# Side-chain replacements in a minibinder for a phosphopantetheine-binding protein

The target is a phosphopantetheine-binding protein from Rhodobacterales.

Target sequence: MTNTEYRALFLEELTRIAPDIEADTVADDEHIQDDLGLDSMDVLNLVTALHTRLGFDIPEGDYPRIETPAKAAAYLAERAAASEGA

Starting binder: NSNSSKRRRGKEYKSPEEKVLDHIAEIQELLIQIGEELIEAVRSGASEEKITDTADLYERTAKRLEEQIEELIRLLQ

Co-folded model of the target and the binder:
Amino acid sequence: MTNTEYRALFLEELTRIAPDIEADTVADDEHIQDDLGLDSMDVLNLVTALHTRLGFDIPEGDYPRIETPAKAAAYLAERAAASEGA
Amino acid sequence: NSNSSKRRRGKEYKSPEEKVLDHIAEIQELLIQIGEELIEAVRSGASEEKITDTADLYERTAKRLEEQIEELIRLLQ
Repeated sequence: MTNTEYRALFLEELTRIAPDIEADTVADDEHIQDDLGLDSMDVLNLVTALHTRLGFDIPEGDYPRIETPAKAAAYLAERAAASEGA
Repeated sequence: NSNSSKRRRGKEYKSPEEKVLDHIAEIQELLIQIGEELIEAVRSGASEEKITDTADLYERTAKRLEEQIEELIRLLQ
């Protein structure tokens, strides 16, 4: 899966939680909490949804790495590669 | 909401008690989902690491539920 595909997956789950957000309007550097208005429960829902689809946990220490679509795409790609092994 | 000007408009006002109740309901739904994933991972023979990761997520989510119940009790005093 490419970074572009991880970005799309991230936004799909984000818009499921916050359906008033249109995925194609979200910039790569918009913060999901500060700019898009997600609260801490929204973030928990998002992390759980990503775990369901991707099969790995996102620990709380890594939440800063999913703050924007660009960061999340890179993070998810890194984590998926690590879980597959080399 | 006083901290930010958000593109996410139309978030309705809710009392602190109502927000906590909504959170409890959401967390309960998440626990059902994660529990089902854990059961399926075991039954399908997923790796020990995947099973452990899923169980850890379940435990952390259950701890979040405990915290919300405690907050509710504080708000009702």

All structures here are computed, and every statement about binding is a prediction from a modeled interface, not a measurement.

1. R64F, in the binder's second helix, is predicted to strengthen binding. The arginine lies against target L44 and forms a salt bridge with target E60. Phenylalanine gives up the bridge but covers target S40, M41 and L44, suggesting that this largely nonpolar patch suits a ring better than a charge. The design becomes the running best.

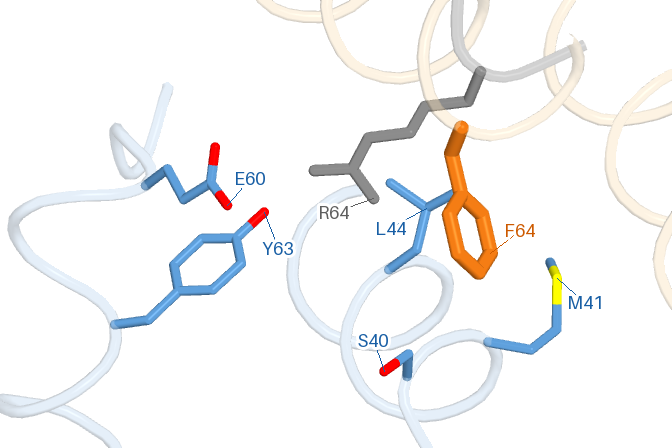
R64F beside target S40, M41, L44, E60 and Y63, with the old side chain gray, the new one orange and target residues blue. Dashes in these pictures mark polar contacts in a single prediction; the text counts only contacts that most of the models share.

2. F64Q, at the same position, gives a poorer predicted binder. The variant cannot be placed reliably on the target, so its contacts are unknown, although a polar amide is plausibly a weak substitute for the ring against target M41 and L44. Phenylalanine stays.

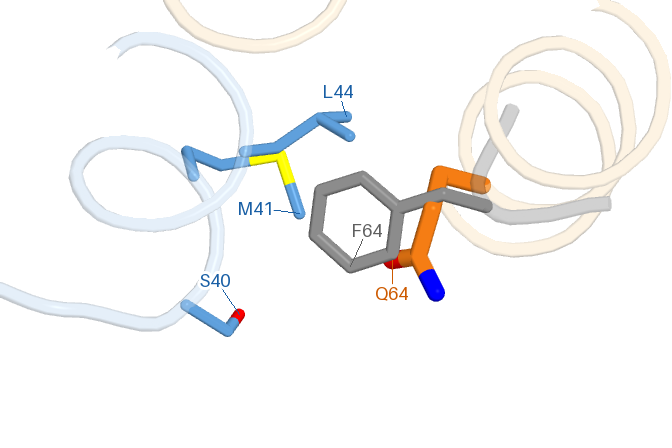
F64Q with target S40, M41 and L44.

3. R7Y, in the loop before the binder's first helix, leaves predicted binding about the same. In the running best, arginine only grazes target D35 and L36. Tyrosine rests against L36, while binder R8 loses contact with target G37 and binder K6 pairs with target E30. These changes may cancel, and the replacement is not kept.

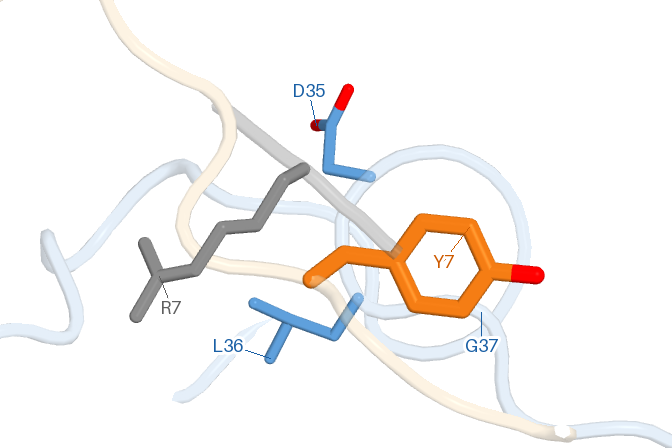
R7Y near target D35, L36 and G37, with the old binder laid onto the new pose.

4. E26Y, in the first helix, is strongly disfavored by the calculation. Glutamate lies against target M41, whereas the tyrosine variant has no dependable placement. The ring may be too bulky here, but there are no contacts to confirm it. Glutamate remains.

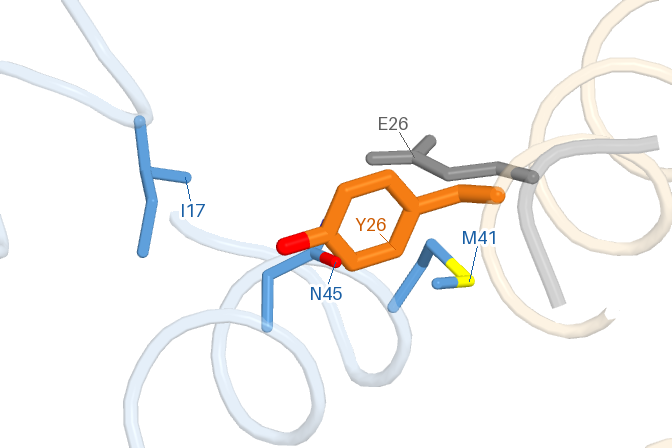
E26Y near target I17, M41 and N45, with the variant laid onto the earlier design's pose.

5. With K14A in the binder's loop, the design is predicted to bind better and becomes the running best. Neither residue touches the target steadily. Binder R8, however, gains a backbone-to-backbone hydrogen bond with target L36 and contact with target L38, so the benefit may come indirectly from how the loop settles.

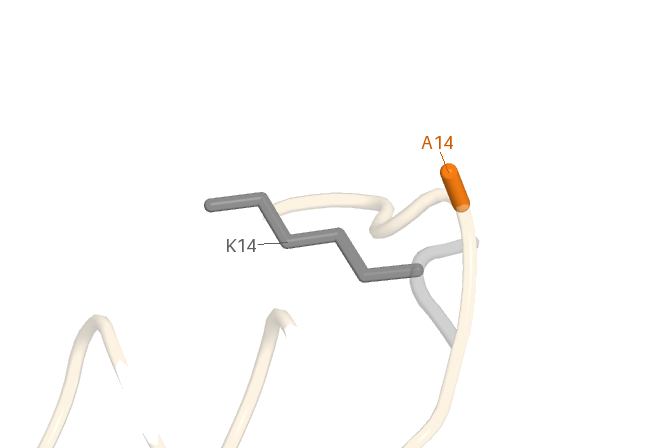
K14A, with the old binder laid onto the new pose and no target residue close enough to draw.

6. E26L, in the first helix, is predicted to weaken binding and is dropped. Leucine preserves the contact with target M41 but cannot make glutamate's hydrogen bond to target N45. Nonpolar contact alone appears insufficient here.

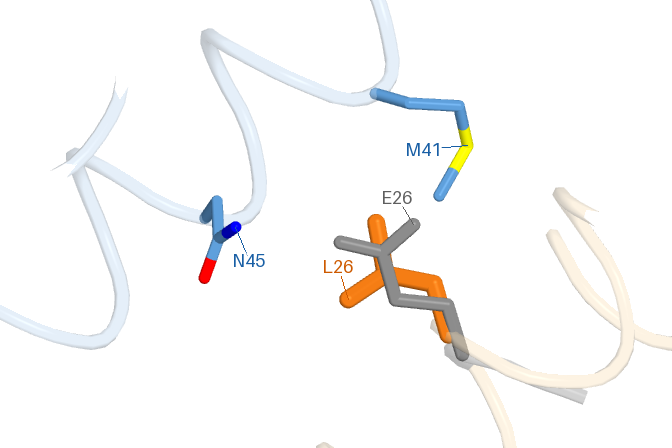
E26L with target M41 and N45.

7. The calculation is essentially indifferent to E37M, farther along the first helix. Glutamate hydrogen-bonds to target H51 and T52, and methionine leans on both without those bonds, while binder K50 leaves target G55. Packing may roughly repay the lost polar interactions. The running best is unchanged.

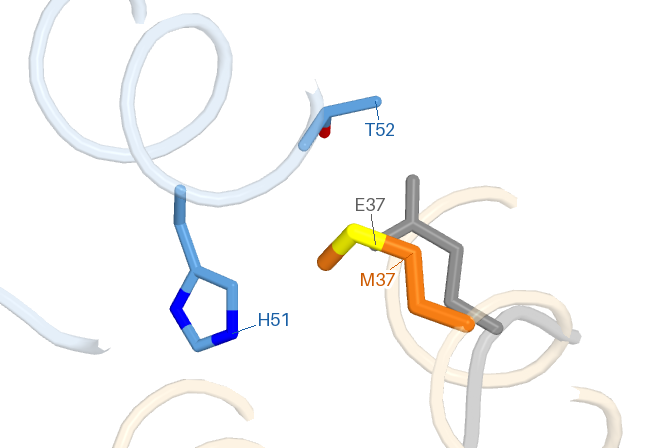
E37M with target H51 and T52.

8. D53K, in the second helix, makes a far poorer predicted binder. Both side chains touch target D57, but lysine forfeits the salt bridge to target R79 and probably faces repulsion from it. Binder K50 also loses target G55, and binder F64 loses target S40 and M41, suggesting a wider disturbance. Aspartate is retained.

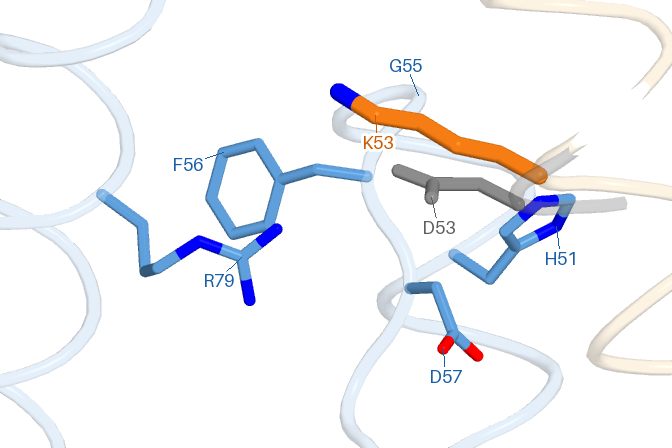
D53K with target H51, G55, F56, D57 and R79.

9. E26R, in the first helix, is disfavored by the calculation. Like leucine, arginine keeps contact with target M41 and loses the hydrogen bond to target N45. Although binder L30 gains contact with N45, this apparently does not compensate, and the replacement is set aside.

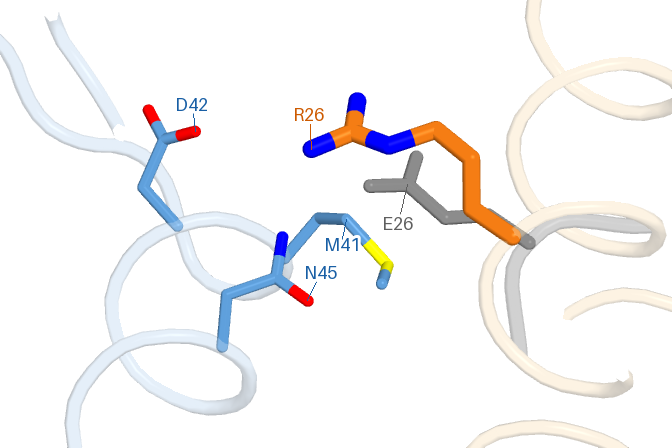
E26R with target M41, D42 and N45.

10. L57F, in the second helix, is predicted to weaken binding greatly. Leucine sits against target T48 and H51, and phenylalanine reaches target V47 and D57 as well. Yet binder I34, K50 and D53 lose their packing against target T48, G55 and D57, respectively. The larger ring may wedge the surfaces apart. Leucine stays.

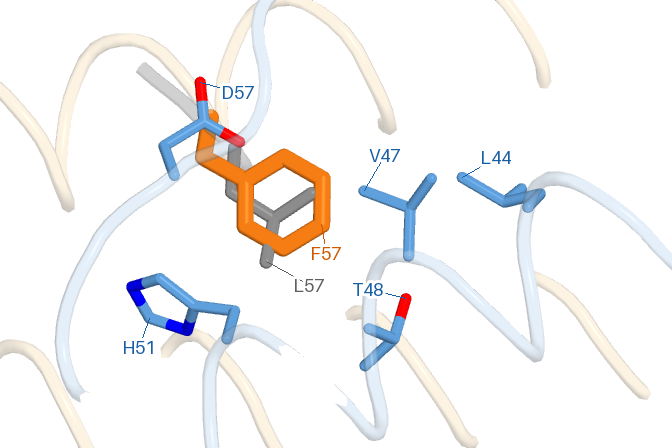
L57F with target L44, V47, T48, H51 and D57.

11. With L30I in the first helix, the design is predicted to bind worse. Leucine spans target L44 and T48, while isoleucine reaches only L44, and binder I34 also loses T48. The two side chains are isomers, so shape seems to matter beyond hydrophobicity. The replacement is not kept.

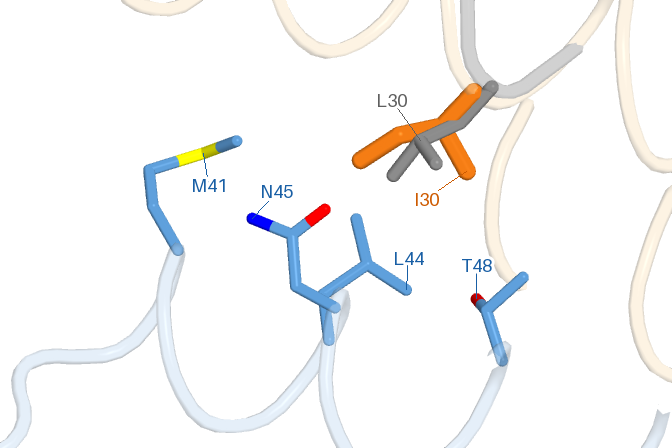
L30I with target M41, L44, N45 and T48.

12. The calculation strongly disfavors R60P in the second helix. Arginine forms a salt bridge with target D57 and hydrogen bonds to target Y63 and the backbone of target I58. Proline merely brushes target E60 and, lacking a backbone NH, may distort the helix. Binder K50 also leaves target G55, and binder T54 loses its hydrogen bond to target H51. Arginine remains.

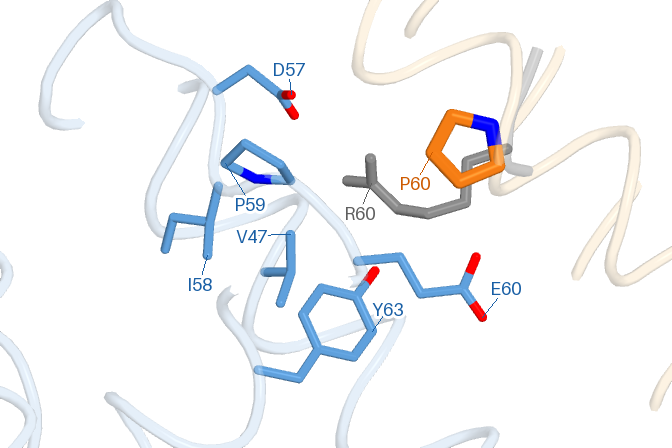
R60P with target D57, I58, P59, E60 and Y63.

13. T61I, also in the second helix, yields a better predicted binder. Threonine scarcely reaches target L44, whereas isoleucine settles against it. This nonpolar contact apparently outweighs the loss of hydrogen bonds from binder T54 and R60 to target H51 and Y63, respectively. The design becomes the running best.

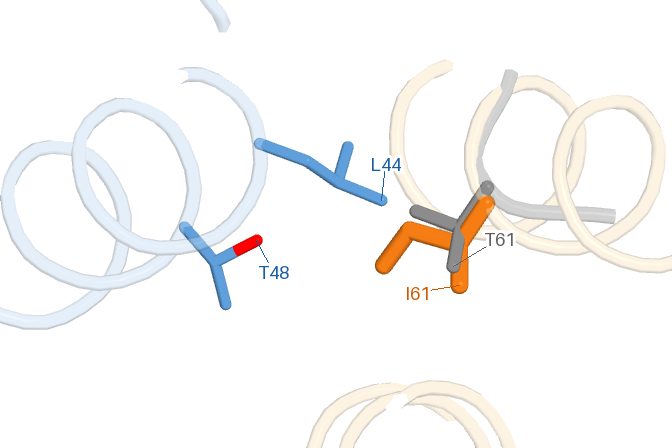
T61I with target L44 and T48.

14. L30R, in the first helix, is predicted to weaken binding. Leucine contacts target L44 in the running best, and arginine meets target T48 instead. A long, charged side chain probably fits this nonpolar stretch less well. Leucine is retained.

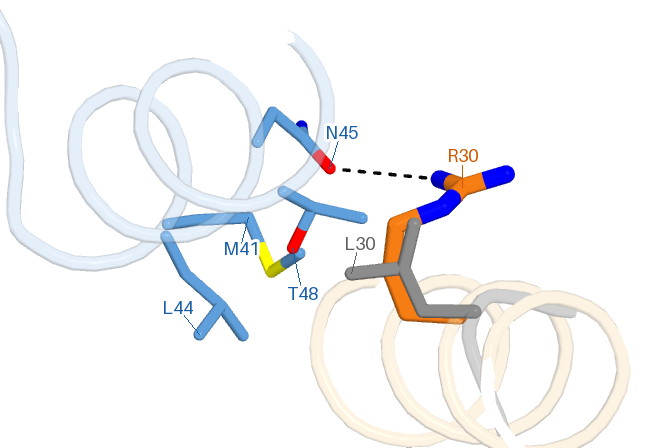
L30R with target M41, L44, N45 and T48.

15. E26Q, in the first helix, is favored by the calculation and is carried forward. Glutamine keeps both the contact with target M41 and the hydrogen bond to target N45, while the backbone of binder G10 gains a hydrogen bond to target D20. Shedding a negative charge near an acidic surface may help, though the unchanged local contacts do not establish this.

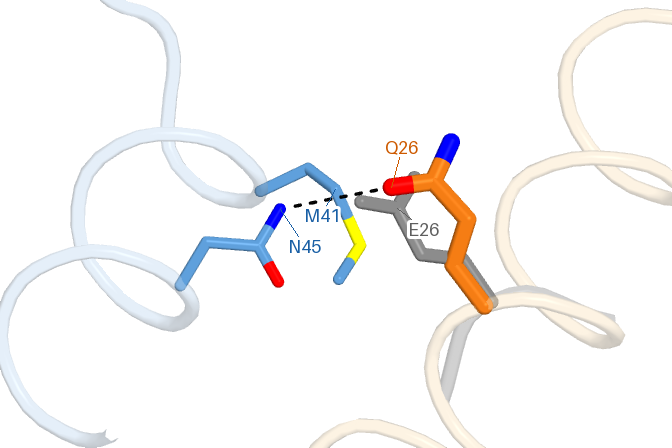
E26Q with target M41 and N45.

16. K6R in the loop, combined with I27A and E37Q in the first helix, is predicted to strengthen binding. At position 6, a faint contact with target D35 widens to several, including target D20 and E22. Alanine largely withdraws from target M41, and glutamine keeps the hydrogen bonds to target H51 and T52. Binder L30 gains contact with target N45 and binder T54 regains its bond to H51, while binder G10 loses its bond to D20. No single replacement can be credited, and all three enter the running best.

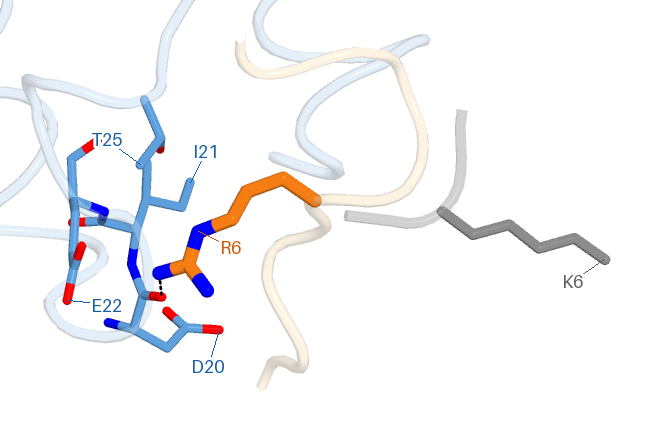
K6R near target D20, I21, E22 and T25, with the old binder laid onto the new pose.

17. Q26F and L30H in the first helix, with T54L in the second, give a far poorer predicted binder. Phenylalanine touches target M41, L44 and N45 but loses the hydrogen bond to N45. Histidine bonds to N45 but leaves L44, and leucine touches target H51 without threonine's hydrogen bond. Binder Q37 also loses its bonds to target H51 and T52, and binder D53 its bridge to target R79. The cost cannot be assigned to one replacement, and none is kept.

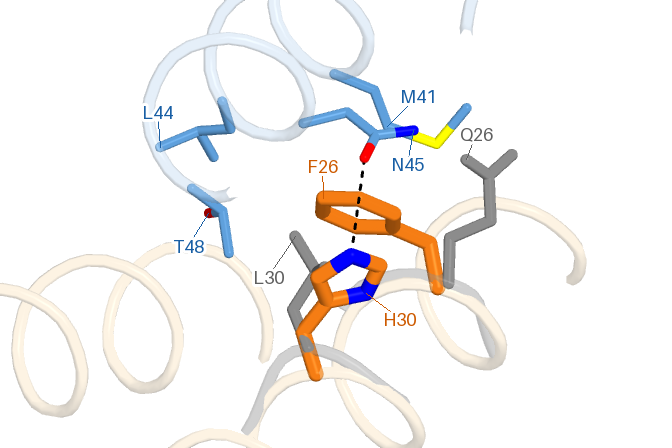
L30H and Q26F with target M41, L44, N45 and T48.

18. With A27Q in the first helix, the design is predicted to bind much worse. Glutamine makes fuller contact with target M41 than alanine does, and binder R60 reaches target E60. However, binder R8 and D53 lose their salt bridges to target D20 and R79, respectively, perhaps because accommodating the amide shifts the binder. Alanine stays.

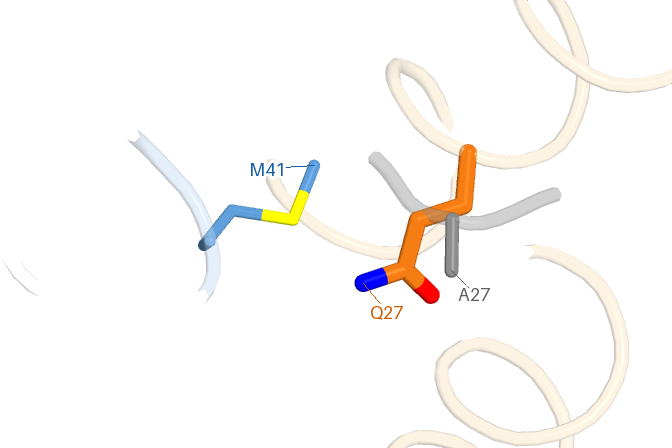
A27Q with target M41.

19. R6K and R8L in the loop, with D56N in the second helix, leave predicted binding about level. Leucine gives up arginine's extensive contacts, including salt bridges to target D20 and D42. Lysine exchanges glancing contacts for a bridge to target E30 and packing against target D35, and asparagine removes a like charge beside target D57. Binder R9 now bridges to D42, and binder H23 bonds to target D39. Gains and losses may balance, and the running best stands.

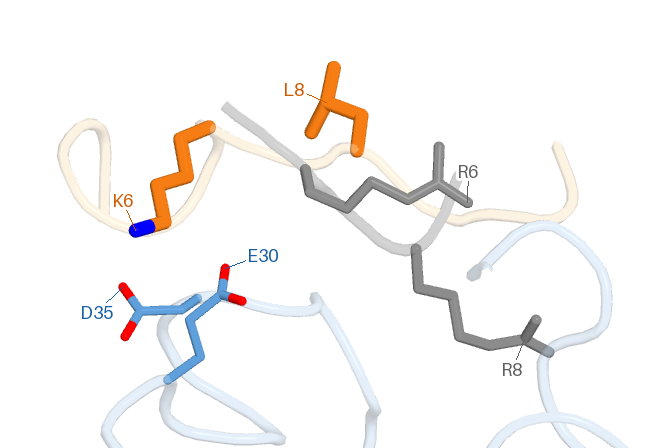
R8L and R6K near target E30 and D35, with the old binder laid onto the new pose.

The best design overall is design 16, a far better predicted binder than the start. It carries K6R, K14A, E26Q, I27A, E37Q, T61I and R64F.

Final sequence: NSNSSRRRRGKEYASPEEKVLDHIAQAQELLIQIGEQLIEAVRSGASEEKITDTADLYERIAKFLEEQIEELIRLLQ

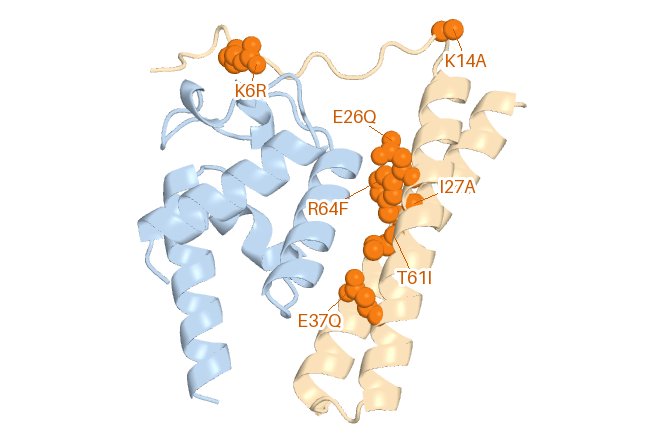
The whole final complex, with the target pale blue, the binder pale orange and side chains that differ from the start as orange spheres.

The predictions favor a nonpolar center, in which binder L30, I34, L57, I61 and F64 cover target M41, L44 and T48. Shape matters there: a ring suits position 64, while leucine is preferred at 30 and 57. Around this center they favor a glutamine at binder 26 that hydrogen-bonds to target N45, an acid at binder 53 facing target R79, and an arginine at binder 60 facing target D57. Binder 37 and the loop are more tolerant, although the loop retains basic residues facing target acids.

The calculation argues against bulky rings at binder 26 and 57, glutamine at 27 or 64, charge reversal at 53 and proline at 60. Added contact at one position is not favored when it costs the surrounding packing or the salt bridge to target R79.